Target, the TnpV protein from Bacillota: MSKIDVSYTEIDGVNIPNIQISNNSEDDRPLGKYGRMAMEYLKEQNPQRYMILKMDGTLMATMHWVQEKAVEKIEHITQQMLKSDPMPNTEDIMEKTRHMNSLRSAAEEIVLNELIYKVR

Starting nanobody, numbered sequentially along the chain: QLQLVESGGGLVQPGGSLRLSCEASGFTVSSYVMYWYRQAPGKQRELVAFITGRGTTYYADSVKGRFTISRDNAKNTVYLQMNSLRPEDTAIYYCVTVEYSGSSRIRYWGKGTPVTVSS

This is the structural model for those sequences.
């Protein structure tokens, strides 16, 4: 019985898998919002690194990994913020939604600054 | 119409202090998360700090322990107290808030106030 051994590189507090061979169908799936933002940032700020990842076939797997980590961190930070900023005691569903949106937006700003908009 | 006006920037020696102000109009600062961003020449804008409507604060690691965000609801104003300033704090500082319009997320930016830390 064999396991797939995956090594990781830590970039800005995120472990990025070092994938040598990607599944083309997985690479073709739509990239999420944060993965797209990270890819555009990488392409603009470090085009040589962008081309290296593209040519060795790891770009899309890396960007999908960034997307997944961004979503995890946003949810985690949102839940931590709810401890300090609890849901309002109301029956108004719109007020509850506005509260959650404001906390999620603040969590998103943290993740963008700490994970997405970093030179790779 | 929503407006954010920053003031208090200037030239200061390393180790010095400045207090930035952000006066808001068209909304109540306690109803929104209020952010400070900064942009150094040739660099991307970066988050510095924020304060939520209930007073929860966040600070980027680069400023933690040196900067303090606060709010005066009576003046509808947010402050950034900057102590122990370093040359790397040189930037244009922006006051920012975020509003949802339906499912859309809209950032509102002030004009910015320049801060220069140099001997």
């Amino acid at each position: 019985m064999s396991k797939i051994d995956v090594s990781y590189t830590e970039i800005d507090g995120v472990n990025i898998p070092n994938i040598q061979i990607s599944n083309n169908s997985e690479d073709d799936r739509p990239l999420g919002k944060y993965g797209r933002m990270a890819m555009e940032y990488l392409k603009e700020q470090n085009p040589q690194r962008y081309m290296i990842l593209k040519m060795d076939g790891t770009l899309m797997a890396t960007m999908h990994w960034v997307q997944e980590k961004a979503v995890e961190k946003i949810e985690h930070i949102t839940q931590q913020m709810l401890k300090s900023d609890p849901m309002p005691n109301t029956e108004d569903i719109m007020e509850k939604t506005r509260h959650m949106n404001s906390l999620r937006s603040a969590a998103e700003e943290i993740v963008l600054n700490e994970l997405i908009y970093k030179v790779r | 119409q929503l407006q954010l006006v920053e003031s208090g920037g200037g030239l200061v020696q390393p180790g010095g202090s400045l207090r930035l102000s952000c006066e808001a109009s068209g909304f109540t600062v306690s109803s929104y998360v209020m952010y400070w961003y900064r942009q150094a020449p040739g660099k991307q804008r970066e988050l510095v700090a924020f304060i939520t409507g209930r007073g929860t604060t966040y600070y980027a690691d680069s400023v933690k322990g040196r900067f303090t965000i606060s709010r005066d609801n009576a003046k509808n104003t947010v402050y950034l107290q900057m102590n122990s300033l370093r040359p790397e704090d040189t930037a244009i500082y922006y006051c920012v808030t975020v509003e949802y319009s339906g499912s859309s997320r809209i950032r509102y930016w002030g004009k910015g106030t320049p801060v220069t830390v140099s001997s």

Every structure and binding outcome here is a computed prediction, and none comes from a measurement.

## Step 1: Tyr35 and Thr52

Would Y35K+T52R disrupt binding to the target?

Prediction: Yes, binding is severely disrupted. In the starting binder, Tyr35 of CDR1 rests against target Ala106 and Glu109, and Thr52 of CDR2 hydrogen-bonds to target Asp85. Positive charges might seem to suit these acidic neighbours, but the variant has no reliable placement on the target, so its contacts cannot be read. The starting design remains the current lead.

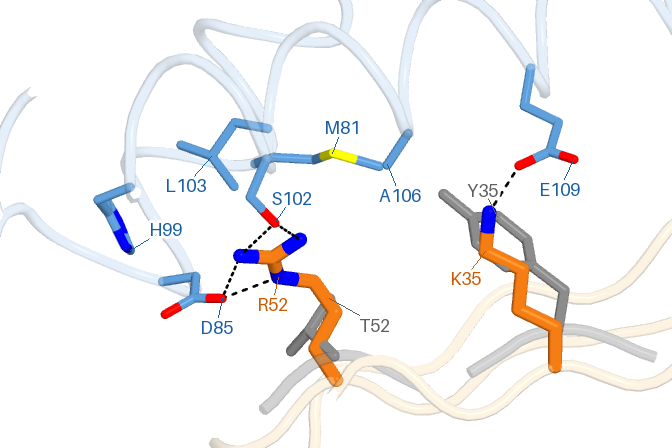
Y35K+T52R is shown near target Asp85, Ala106 and Glu109, with old side chains gray, new ones orange and target residues blue. In every panel, a dashed line is a polar contact in that particular model; the text goes by what most predictions agree on, which may be fewer bonds.

## Step 2: Glu99 and Tyr100

Does E99D+Y100F leave binding unchanged?

Prediction: No, binding goes up. In CDR3, neither Glu99 nor Asp99 holds a steady contact. Phe100 keeps the tyrosine's packing against target Asn101 and Ser105 and adds Ser102, although binder Leu47 and Arg105 lose some contacts. A ring without the hydroxyl may sit better on this helix, but either substitution could be responsible. Both are carried forward in the current lead.

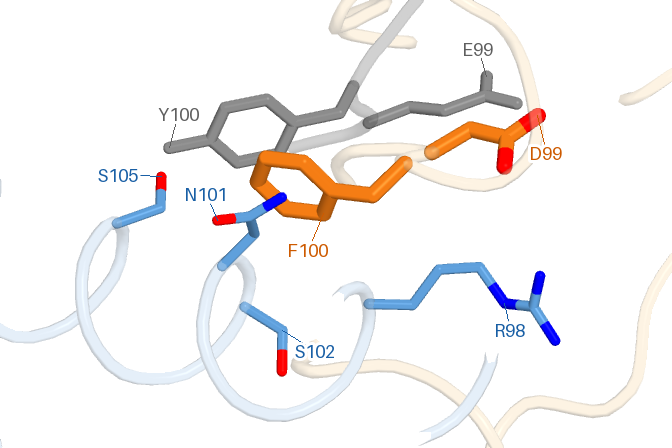
E99D+Y100F is shown with target Arg98, Asn101, Ser102 and Ser105.

## Step 3: Tyr58

Is the Y58V variant predicted to strengthen or weaken binding to the target?

Prediction: It is expected to weaken it greatly. Tyr58 in CDR2 lies against target Ile110 and hydrogen-bonds to Asn113 and Glu114. Valine keeps the hydrophobic contact but has neither the reach nor the hydroxyl for those bonds, which probably explains the drop. Binder Tyr35 also loses its hydrogen bond to the backbone of target Ala106. The current lead keeps Tyr58.

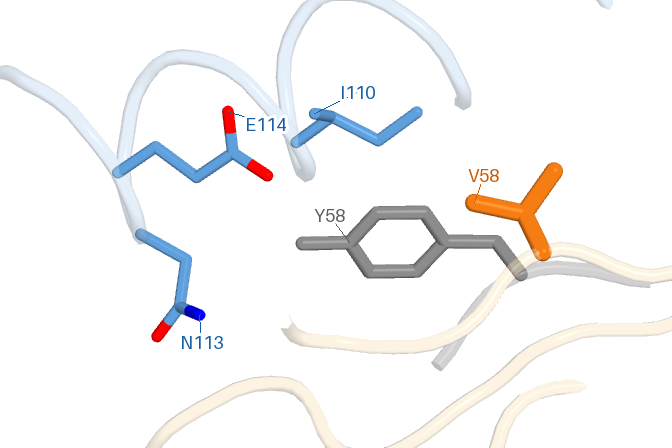
Y58V is shown with target Ile110, Asn113 and Glu114.

## Step 4: Tyr35 and Phe100

Does Y35H+F100L weaken binding?

Prediction: Yes, it does, by a wide margin. In the current lead, Tyr35 touches target Ala106 and Glu109 and bonds to the Ala106 backbone, while binder Phe100 covers target Asn101, Ser102 and Ser105. Both replacements are smaller and might fill these sites less well, but no dependable complex emerges to show which matters more. Neither is kept.

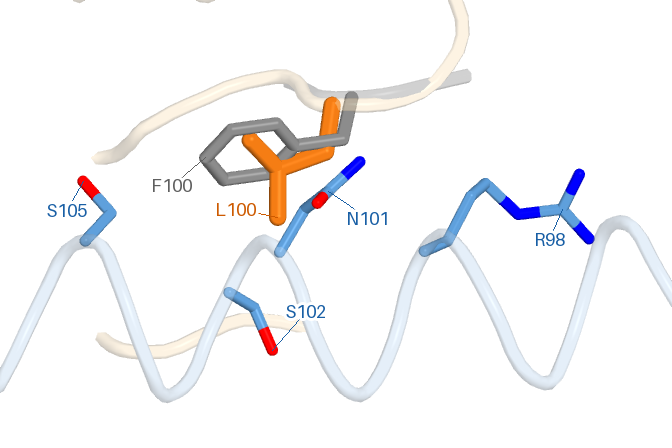
F100L is shown with the variant laid onto the earlier design's pose, near target Arg98, Asn101, Ser102 and Ser105.

## Step 5: Phe100

Does F100V impair binding of this nanobody to the target?

Prediction: No; binding is left about intact. Valine retains the packing against target Asn101 and Ser102 but no longer reaches Ser105. Elsewhere, binder Leu47 regains contacts with target Ile110 and Asn113, and binder Arg54 bonds to the backbone of target Pro86. A smaller hydrophobic side chain appears adequate here, perhaps helped by those gains. The current lead stays as it is.

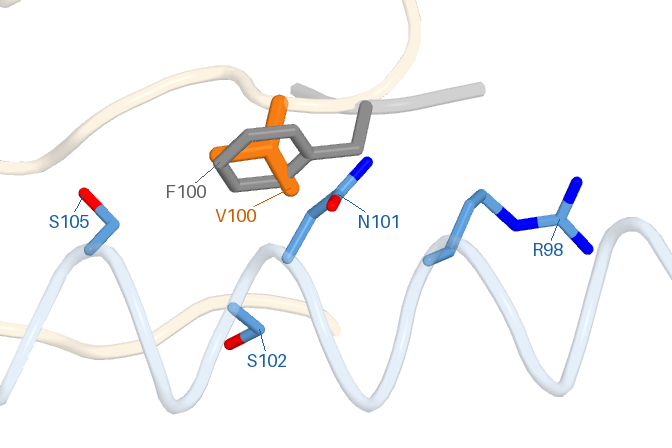
F100V is shown with target Arg98, Asn101, Ser102 and Ser105.

## Step 6: Thr52

Would T52R alone disrupt binding to the target?

Prediction: Yes, binding is strongly disrupted. Arginine trades the threonine's hydrogen bond to target Asp85 for a salt bridge, bonds to Ser102 and touches Leu103. Other salt bridges form too, while binder Tyr35 loses its bond to target Ala106 and binder Gln44 leaves target Tyr117. These contacts do not readily explain so large a loss, though the long side chain may nudge the binder out of position. Thr52 stays.

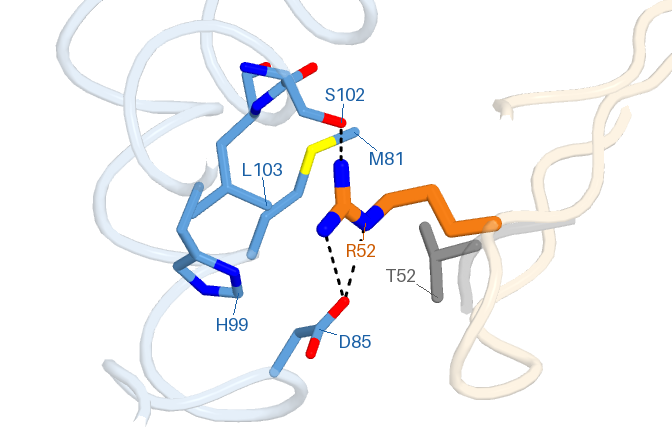
T52R is shown with target Met81, Asp85, His99, Ser102 and Leu103.

## Step 7: Tyr58

Does Y58M leave binding unchanged?

Prediction: No, binding goes down sharply. Methionine still meets target Ile110 but, like valine, gives up the hydrogen bonds to Asn113 and Glu114. New contacts from binder Leu47 and Arg54 do not make up the difference. The shared result suggests that hydrophobic packing is not enough here without the tyrosine's ring and hydroxyl. The substitution is dropped.

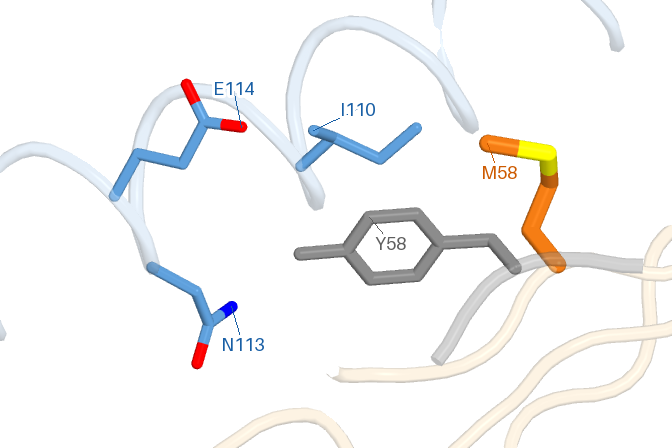
Y58M is shown with target Ile110, Asn113 and Glu114.

## Step 8: Thr56 and Phe100

Is the T56I+F100Y variant predicted to strengthen or weaken binding?

Prediction: It is expected to weaken it greatly. Thr56 in CDR2 touches Ser84 at the end of a target helix and hydrogen-bonds to Asp85 in the following loop. Isoleucine, lacking a hydroxyl, keeps only the Ser84 contact. Binder Tyr100 preserves the phenylalanine's packing and adds a bond to target Ser105. The lost Asp85 bond is a plausible cause, but F100Y also reverses part of step 2. Neither is kept.

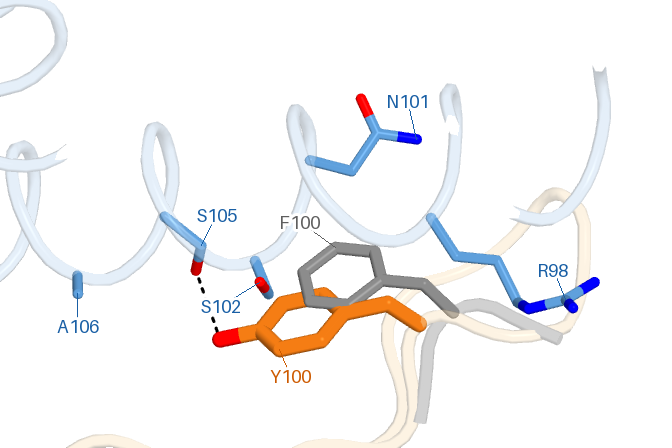
F100Y is shown with target Arg98, Asn101, Ser102, Ser105 and Ala106.

## Step 9: Val33

Does V33I weaken binding?

Prediction: No, it strengthens it. Val33 in CDR1 sits against target Ser102, and isoleucine keeps the same partner with one more carbon. It may fill the space beside the helix more snugly, though no new contact confirms this. The gain comes despite binder Tyr35 losing its bond to the backbone of target Ala106. Ile33 joins Asp99 and Phe100 in the current lead.

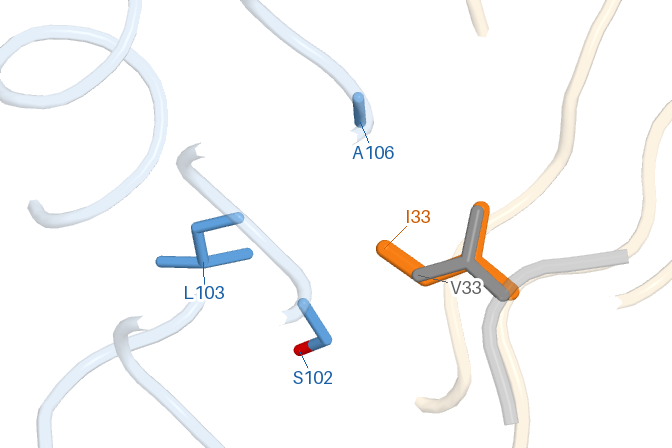
V33I is shown with target Ser102, Leu103 and Ala106.

## Step 10: Phe50

Does F50M impair binding to the target?

Prediction: Yes, binding is impaired. Phe50 in CDR2 spans a hydrophobic patch formed by target Met81, Ala106 and Ile110. Methionine holds the first two but loses Ile110, and a new contact between binder Ile33 and target Leu103 does not compensate. A broad, rigid ring probably covers this patch better than a flexible chain. Phe50 is retained.

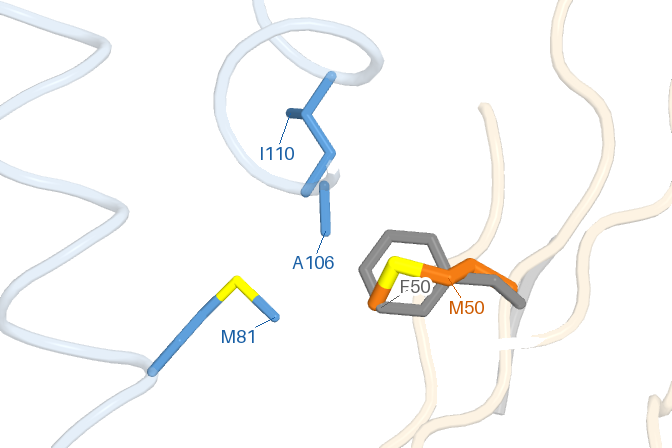
F50M is shown with target Met81, Ala106 and Ile110.

## Step 11: Ser31

Would S31N disrupt binding to the target?

Prediction: No, binding looks undisturbed. Neither serine nor asparagine at this CDR1 position makes a lasting contact with the target, so exchanging one small polar side chain for another probably has little to act on. The current lead keeps Ser31.

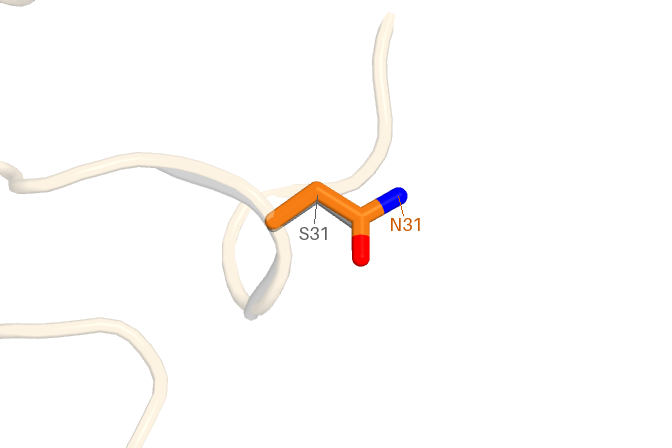
S31N is shown with no target residue close enough to be drawn.

## Step 12: Ser104

Does S104I leave binding unchanged?

Prediction: No, binding goes up. Position 104 in CDR3 has no stable contact with the target before or after, so the effect appears indirect. Target Arg98 gains packing from binder Tyr32 and a salt bridge with binder Asp99, while binder Phe100 lets go of target Ser105. The branched isoleucine may favor a loop shape that engages Arg98. Ile104 is added to the current lead.

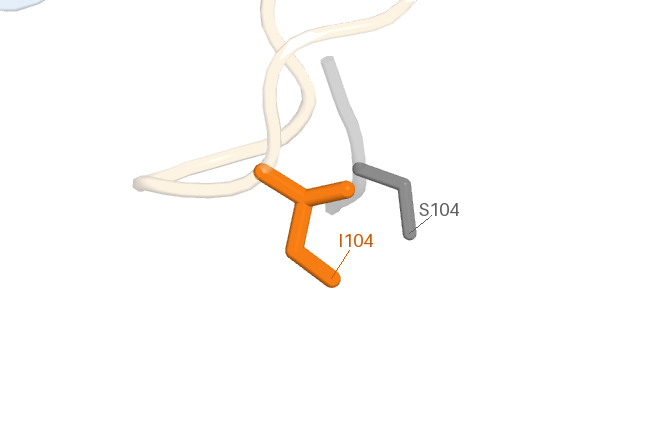
S104I is shown with no target residue near enough to appear.

## Step 13: Tyr35 and Thr56

Is the Y35G+T56D variant predicted to strengthen or weaken binding?

Prediction: It is expected to weaken it severely. Glycine removes the binder ring that lies against target Ala106 and Glu109. Aspartate puts a negative charge where binder Thr56 bonds to target Asp85, itself negative. A cavity and charge repulsion are both plausible, but the modelled complex is too uncertain to show either. The pair is discarded.

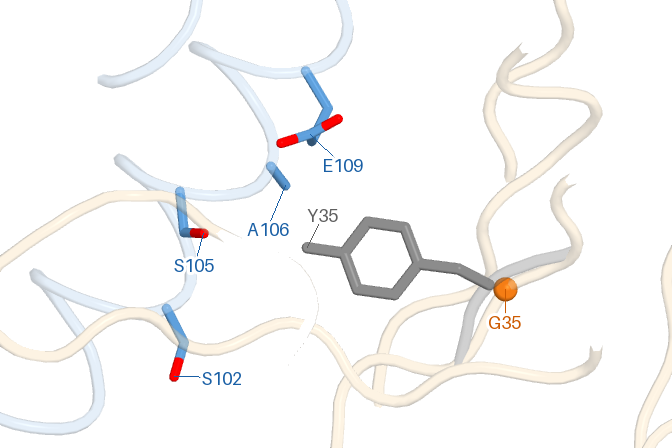
Y35G is shown with the variant laid onto the earlier design's pose, near target Ser102, Ser105, Ala106 and Glu109.

## Step 14: Tyr35

Does Y35W weaken binding?

Prediction: Yes, it does. Tryptophan meets target Ala106 and Glu109 just as tyrosine does, so the contacts alone do not explain the decline. Its larger ring system may fit less comfortably against the helix. The loss is milder than with lysine, histidine or glycine here, although each of those comes with a second substitution. Tyr35 stays.

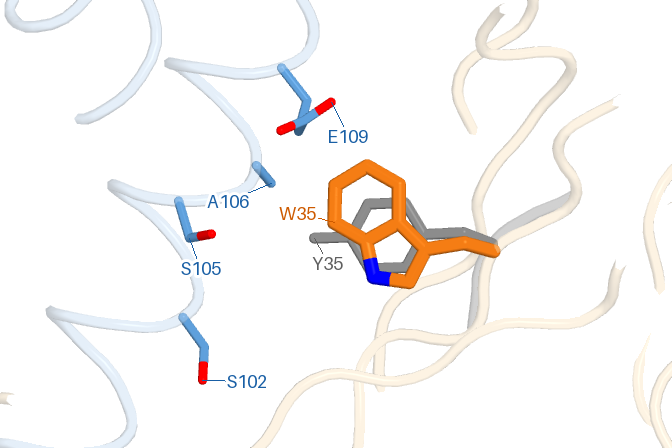
Y35W is shown with target Ser102, Ser105, Ala106 and Glu109.

## Step 15: Phe100

Does F100Q impair binding to the target?

Prediction: Yes, binding is badly impaired. Phe100 in the current lead rests on target Asn101 and Ser102, whereas glutamine touches only Asn101. Binder Tyr32 also parts from target Arg98, and the backbone of binder Arg54 loses its bond to target Asp85. Since valine is tolerated in an earlier lead, nonpolar packing seems to matter here, even against polar target residues. Phe100 is retained.

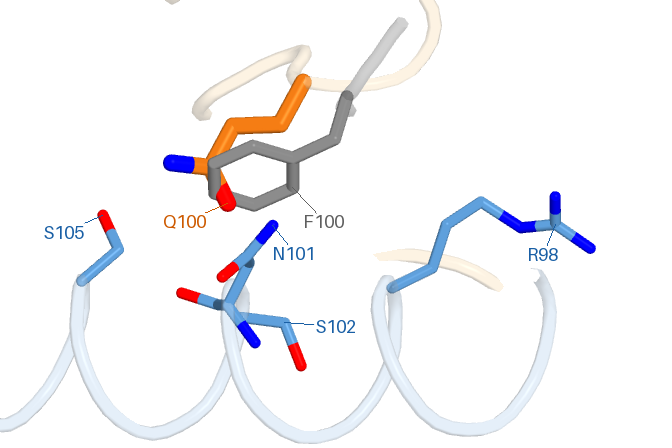
F100Q is shown with target Arg98, Asn101, Ser102 and Ser105.

## Step 16: Phe100

Would F100G disrupt binding to the target?

Prediction: Yes, binding is heavily disrupted. Without a side chain, this position loses its hold on both target Asn101 and Ser102. The contact of binder Tyr32 and the backbone bond of binder Arg54 disappear, as with glutamine, which suggests that packing here also helps seat the other loops. Glycine may loosen CDR3 as well. The current lead is unchanged.

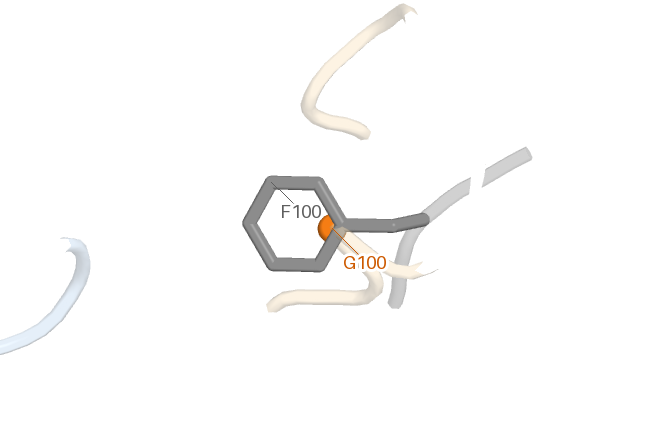
F100G is shown with the old binder laid onto the new pose and no target residue close enough to be drawn.

## Step 17: Thr56 and Val98

Does T56I+V98D leave binding unchanged?

Prediction: No, binding goes down. Binder Ile56 again touches target Ser84 without bonding to Asp85. In CDR3, Val98 only grazes target Ser105, and aspartate forms a hydrogen bond to it. Salt bridges appear elsewhere, but other contacts go, including the packing of binder Thr52 against target Asp85. Both variants containing T56I fare worse, which points to the threonine hydroxyl without isolating it. Neither substitution is kept.

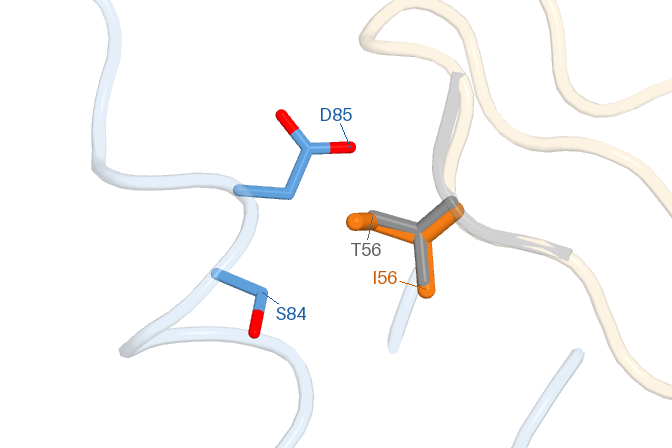
T56I is shown with target Ser84 and Asp85.

## Step 18: Ser31

Is the S31G variant predicted to strengthen or weaken binding?

Prediction: Neither; predicted binding stays about the same. Binder Ser31 only brushes target Arg98, and glycine hydrogen-bonds to that residue through its backbone, with no clear benefit. Together with S31N, this suggests that the side chain here contributes little. The current lead keeps Ser31.

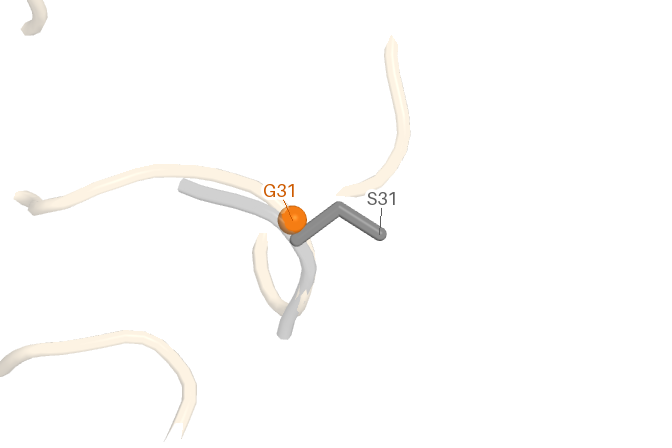
S31G is shown with no target residue near enough to appear.

## The final design and what the target wants

The best design overall is the one from step 12, carrying V33I+E99D+Y100F+S104I. It is predicted to bind far better than the starting nanobody, and its interface is modelled with confidence.

Final sequence: QLQLVESGGGLVQPGGSLRLSCEASGFTVSSYIMYWYRQAPGKQRELVAFITGRGTTYYADSVKGRFTISRDNAKNTVYLQMNSLRPEDTAIYYCVTVDFSGSIRIRYWGKGTPVTVSS

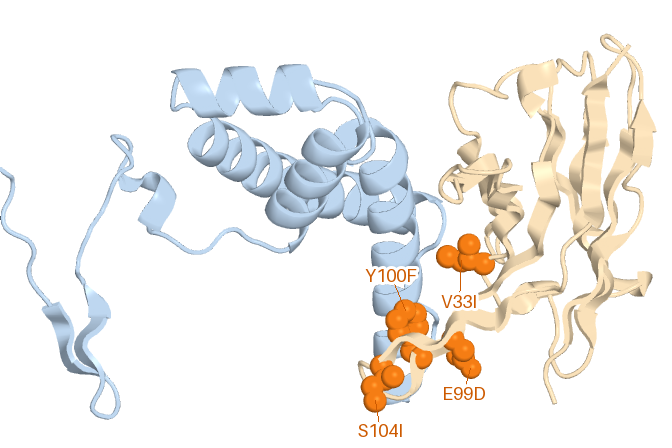
The whole final complex is shown with the target pale blue, the binder pale orange and the side chains that differ from the start as orange spheres.

The predictions favor aromatic side chains along the target helix that bears Ala106 and Ile110. Binder Phe50 covers the hydrophobic patch, Tyr35 lies against target Ala106 and Glu109, and binder Tyr58 combines packing with a hydrogen bond to target Glu114. Near target Asn101 and Ser102, they favor nonpolar binder residues: isoleucine at 33 and phenylalanine at 100, where valine is about as good in an earlier lead.

Polar contacts surround this core. Target Asp85 appears best served by the small hydroxyl-bearing Thr52 and Thr56 of the binder. Target Glu108 and Glu109 pair with binder Arg105 and Arg107, and binder Tyr37 also bonds to Glu109, though no step tests those positions. With isoleucine at binder position 104, outside the direct contacts, Tyr32 and Asp99 engage target Arg98.

The predictions disfavor valine or methionine at binder position 58, methionine at 50, tryptophan at 35, and glutamine or glycine at 100. They also disfavor arginine at 52, despite its matching charge. Replacing Thr56 or shrinking Tyr35 looks risky too, although that evidence comes only from paired substitutions.